Engineer: The target is a methyltransferase family protein from Actinomycetes: MSDTETTTTSTTDETAGPRTTRIDGSADDYLFEAELYDLLWADLNTLDLPFILTKTEEFGGPLLELACGTGRVLLPCAERVERAVGVDRSPSMLAQARATADAAGVPEDKVRLVEGDLRDFDLGERFPLIIAGGQPLFHMPTDEDWARTLDSVRRHLAPGGRFVAGVPVFQQEDFDKYDQRYLFVDEVRHPSTGQRVAIWDYSAFDFDVQSITRRRVTELLDEQGLVVQRRHDLRTNYYRFPDQIRGLFEKAGLRIEREYGGYDESPFDADSEYYIWVATPAD

The starting minibinder is: MTYKEGMKETVRQLAKDMLIPNGSLLSEFEGKSIEELEELVESLKEQADEAIEELLEDIDDDDFTAKEFSRRLRNIQTLAFFYKAARKALKEKQ

Computed backbone of the complex, before any changes:
């Protein structure tokens, strides 16, 4: 194994939770630049924007986005409000977001980008709308991380303001279906080479700490269907049950006024894949 | 705005974003000729535009789902990523 970590773009961001971490020695994998891998398999990031746009239209700004990253959600939402602010712990992500905004002609007084830790930041202002695309709370390992983050949210909410975000949720059926199982996800074509790419997931739950570690196995196939290259990527997230989340919000002085089970605004119920909230200061 | 209107707006934002000259430099493009990159840029643009048009049309279908949206949008995002990267590589050689 060559030590080629300089070719990987994977980052470990402790405040937003870990990003995908490569675990095999193929650091110079010509098929899978880290940005491409995150794009191809970040299916959770494609479900939320339509929903968040509807809430941005409904509630208005100025808005704040938590863990704004490269501006995937922030920049489209900023077009619908007078002013937007994004907070992220990654200077490189913020630099990319600024470059995108500049290329699109979006000035700094329209979109402000701030380096900060979600668990402890102070912008010196309050917002009628706070959003969190990309489910950054799913990366928070502990109740203390949640409590600190929700306290930061409460301190930045205007009176009557709203916090809109969500996380995946798991039921017993999901634990039975996925725990310690190697499951086929999909086969796609590599857009530039036309080669077949097979995607598999192996998931392991740790029920004591309420974590899920997903090992994604990506295989490049030749024309005969033989595996010519294989990449393993590891991601750990931390799940909570809805009652635990409601308790954390209550302790933080936030009242959940709406619950959804899907980004299509379906009601939250026992079969829902997500727990999505609209919350407001309790007082 | 309805959720389906939010979907269409998301696709339109992706179409606009695709034109922003912020592509990544990819090692897989370093050895390609100007002619190869020109062909790749054109092919990726055509594929992305067709996928965008088809998705915008299909969103209004009664049986269209959020899961289908996610899968189709992800495919377009991938095409856009490579289109931007190919365009960047072509510009660096000119």

Analyst: All structures and binding outcomes here are computed predictions, not measurements.

Engineer: Binder E9, in helix 1, touches target L53 and forms a salt bridge with R80, but lies near the acidic E79. What does E9K do to binding?

Analyst: It impairs predicted binding. Lysine pairs with target E57 but brings a positive charge beside R80, probably turning an attraction into a repulsion.

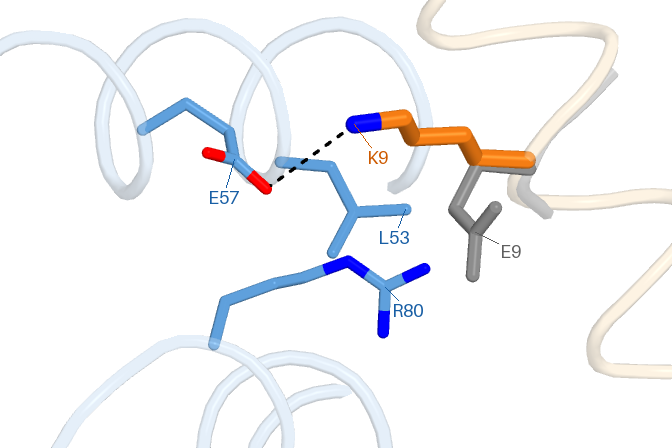
E9K beside target L53, E57 and R80, with the old side chain gray, the new one orange and target residues blue. Throughout, dashed lines are the polar contacts of just the one model drawn; only those that persist from model to model count as bonds in the text.

Engineer: Binder Q13, also in helix 1, rests against target P76 and hydrogen-bonds to E79. How would Q13K fare?

Analyst: Likely worse than the template, our best design so far. Lysine keeps target P76 and forms a salt bridge with E79, while binder E9 loses target L53. An exposed charge pair may not repay the cost of shedding water.

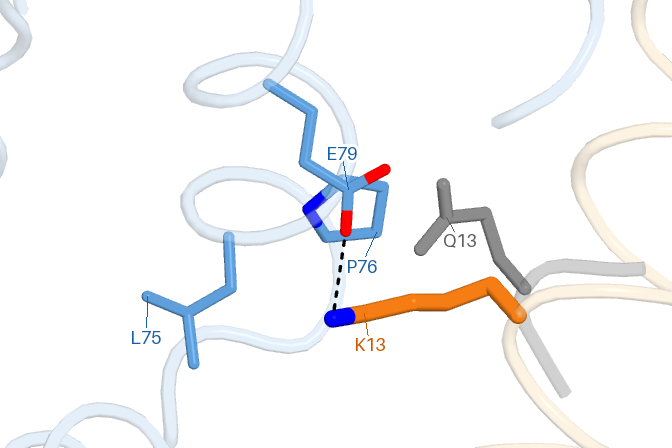
Q13K with target L75, P76 and E79.

Engineer: Should Q13M, replacing that same glutamine, weaken binding?

Analyst: Yes, it is predicted to. Methionine touches target L53, P76 and E79, but those contacts apparently fail to offset the lost hydrogen bond.

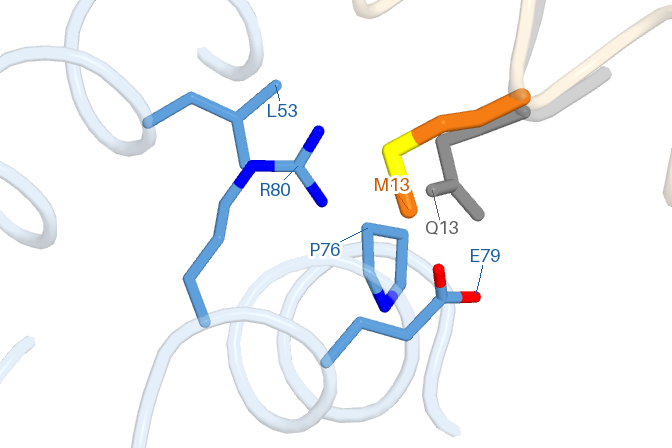
Q13M with target L53, P76, E79 and R80.

Engineer: Binder Y3, early in helix 1, nestles against target P50, F51, Y263 and D264. How does Y3K compare with the template?

Analyst: It fares far worse in the predictions, and no reliable bound arrangement emerges. Lysine probably cannot substitute for a ring on this largely nonpolar patch.

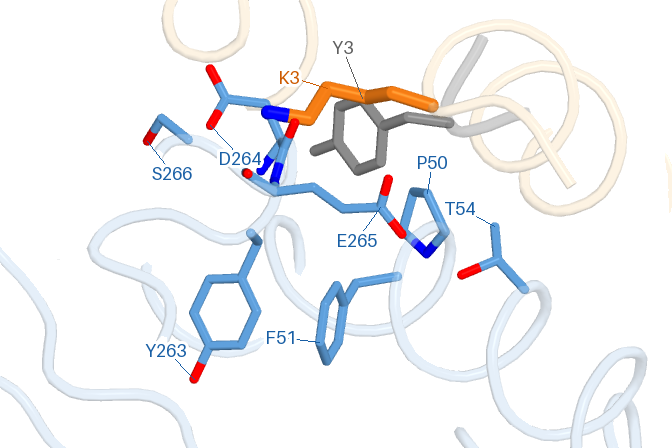
Y3K overlaid on the template's pose, with target P50, F51, Y263 and D264.

Engineer: Binder G6 grazes target P50 and L53, binder E28 hydrogen-bonds to target S192, and binder F69 contacts target P50. Does G6P+E28N+F69M bind more tightly?

Analyst: No, predicted binding is far weaker, and the variant cannot be placed with confidence. Proline may disrupt helix 1, but the replacements' effects cannot be separated.

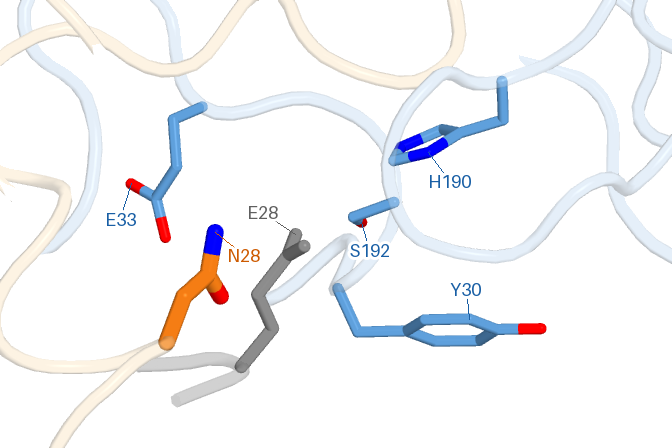
E28N overlaid on the template's pose, with target Y30, E33, H190 and S192.

Engineer: Binder S70, in helix 3, hydrogen-bonds to target T46 and the D43 backbone, and touches L47. What is the effect of S70F?

Analyst: Modelled binding suffers. The ring lies against target L44 and L47 but gives up both hydrogen bonds, suggesting this spot suits a small polar side chain.

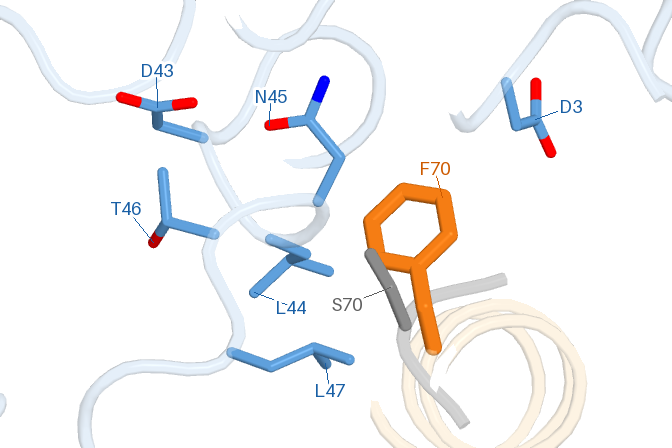
S70F with target D43, L44, T46 and L47.

Engineer: In binder helix 2, L40 and Q47 make no lasting target contact, and L44 only brushes target P191. How would L40Y+L44F+Q47R fare?

Analyst: It is predicted to bind better and becomes the template. Binder F44 covers target P191 and S192, binder R47 hydrogen-bonds to that proline's backbone, and binder Y40 just reaches that serine. Larger side chains may close a gap, though none earns individual credit.

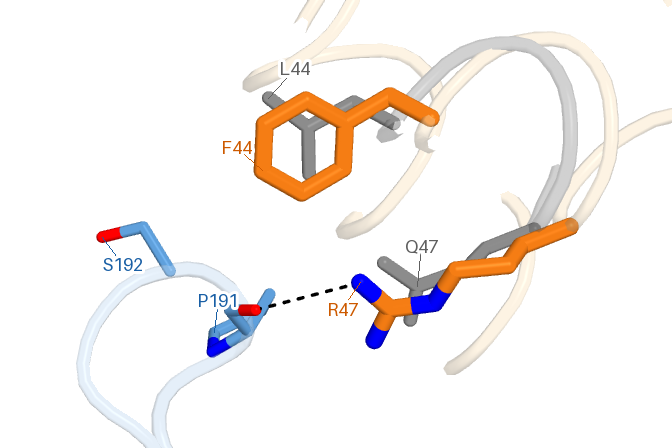
L44F and Q47R with target P191 and S192.

Engineer: Binder loop residue I20 skims target T100, A103 and A104. Should I20L bind worse?

Analyst: No, it is expected to bind better, and it is carried forward. Leucine settles onto both alanines, while binder P21 and N22 gain contact with target A103. Its different branching probably fits this small nonpolar surface more closely.

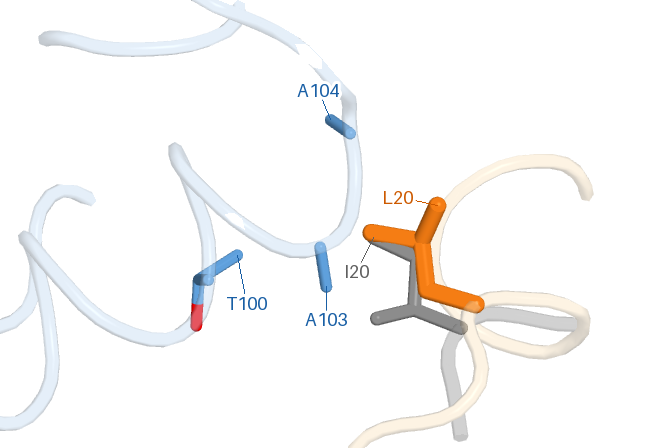
I20L with target T100, A103 and A104.

Engineer: Binder T10, in helix 1, sits against target L49 and P50. How does the T10F variant compare?

Analyst: Its computed binding is far worse. Phenylalanine touches the same residues, so the contacts alone don't explain the drop. The ring may be too bulky here.

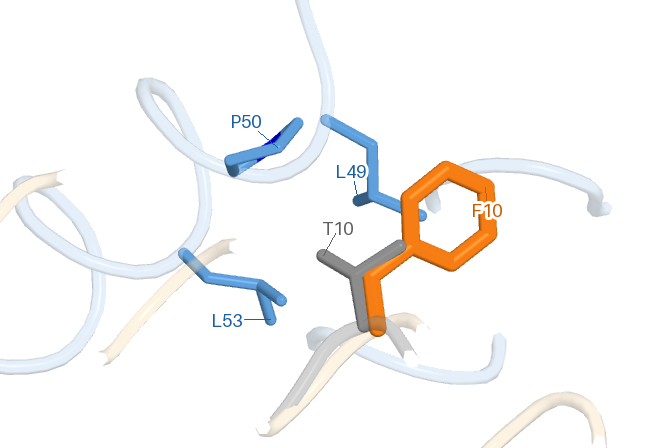
T10F with target L49, P50 and L53.

Engineer: Back at binder Y3, on target P50, F51, Y263 and D264, does Y3N tighten binding?

Analyst: No, predicted binding is much weaker. Asparagine hydrogen-bonds to the target's Y263 backbone and touches D264, but loses P50 and F51. As with lysine, the missing aromatic surface is the likely cause.

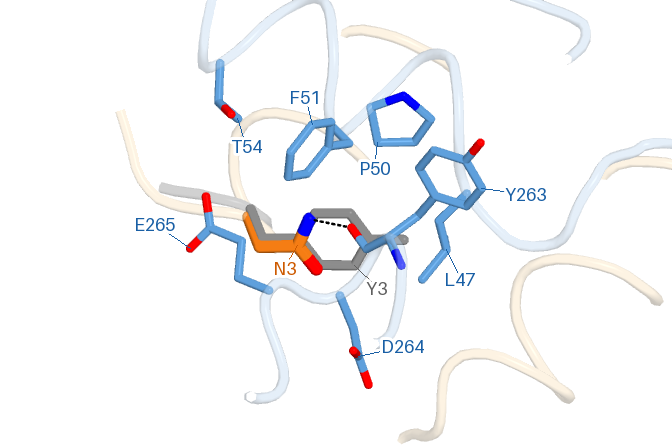
Y3N with target P50, F51, Y263 and D264.

Engineer: Binder loop residue S24 has only glancing contact with target E35. What does S24R do?

Analyst: It has essentially no predicted effect, so the template stays. Arginine lies along target E35 and forms a salt bridge, while binder P21 loses target A103. Restraining a long, flexible side chain may cancel the gain.

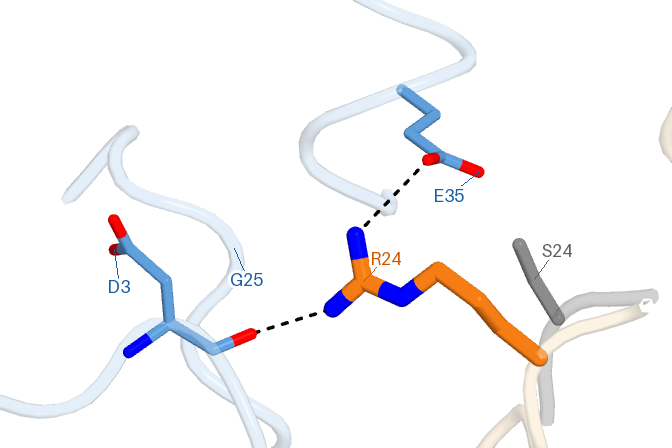
S24R with target D3, G25 and E35.

Engineer: Binder Q13 still touches target P76 and hydrogen-bonds to E79. Were the binder to carry Q13Y, how would it fare?

Analyst: Likely better, and the replacement joins the template. Tyrosine loses the hydrogen bond but spreads across target L75, P76 and E79. A broad, rigid ring may cover this patch better than flexible lysine or methionine, neither of which engages target L75.

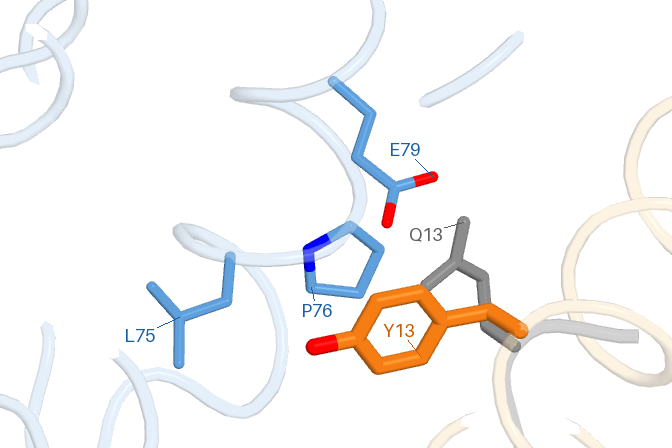
Q13Y with target L75, P76 and E79.

Engineer: Binder Y3 holds its patch and now hydrogen-bonds to the target's L47 backbone. Binder L26 and A66 lightly touch target E33 and L47, respectively. Should Y3S+L26F+A66L bind worse?

Analyst: Yes, the prediction is worse than for the template. Binder F26 meets target E33, and binder L66 reaches target L47, Y263 and D264, but the serine hardly makes contact. Losing tyrosine plausibly outweighs the gains, though this variant doesn't isolate it.

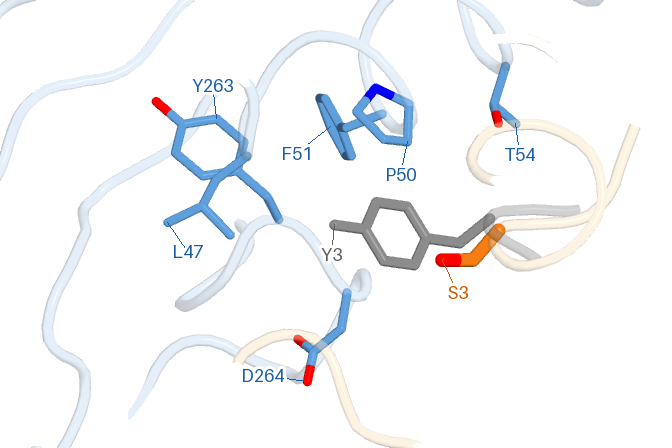
Y3S with target L47, P50, F51, Y263 and D264.

Engineer: Binder G6 grazes target P50, L53 and T54, binder L26 brushes target E33, and binder F44 covers target P191 and S192. Does G6Q+L26E+F44Y bind more tightly?

Analyst: No, modelled binding is far weaker. Glutamine presses on glycine's former partners and hydrogen-bonds to target E57 and R80, while tyrosine adds hydrogen bonds to the target backbone at P191 and S192. However, glutamate finds no steady partner, and binder M1 loses target L53 and T54. Crowding at binder position 6 or repulsion from target E33 could contribute, but the cause is unresolved.

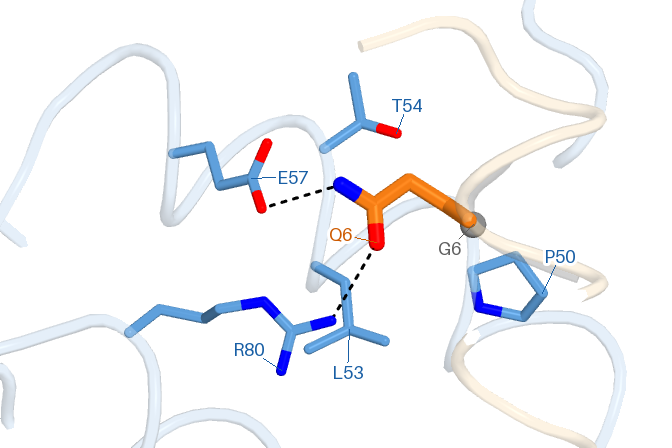
G6Q with target P50, L53, T54, E57 and R80.

Engineer: Which design is best overall?

Analyst: The one carrying Q13Y+I20L+L40Y+L44F+Q47R, predicted to bind far better than the start, with a confidently modelled interface: MTYKEGMKETVRYLAKDMLLPNGSLLSEFEGKSIEELEEYVESFKERADEAIEELLEDIDDDDFTAKEFSRRLRNIQTLAFFYKAARKALKEKQ

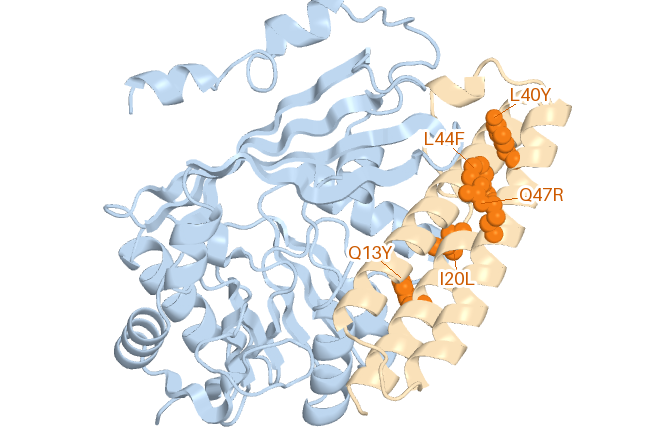
The final complex, with the target pale blue, the binder pale orange and side chains that differ from the start as orange spheres.

Engineer: What does this target want from a binder?

Analyst: The predictions favor well-fitted nonpolar contact: tyrosine at binder position 3 against target P50, F51 and Y263, tyrosine at 13 over target L75 and P76, and leucine at 20 on target A103 and A104. They also favor the helix 2 replacements as a group, with binder F44 on target P191 and S192. Binder F81 and F82 sit around target L36, though neither is varied.

Elsewhere they favor keeping binder T10 small, S70 able to hydrogen-bond to target T46, and E9 acidic opposite target R80. Keeping binder G6 looks prudent, on evidence from combined replacements only. They disfavor removing the ring at binder position 3, phenylalanine at 10 or 70, and lysine or methionine at 13. A new salt bridge from binder position 9, 13 or 24 brings no predicted gain.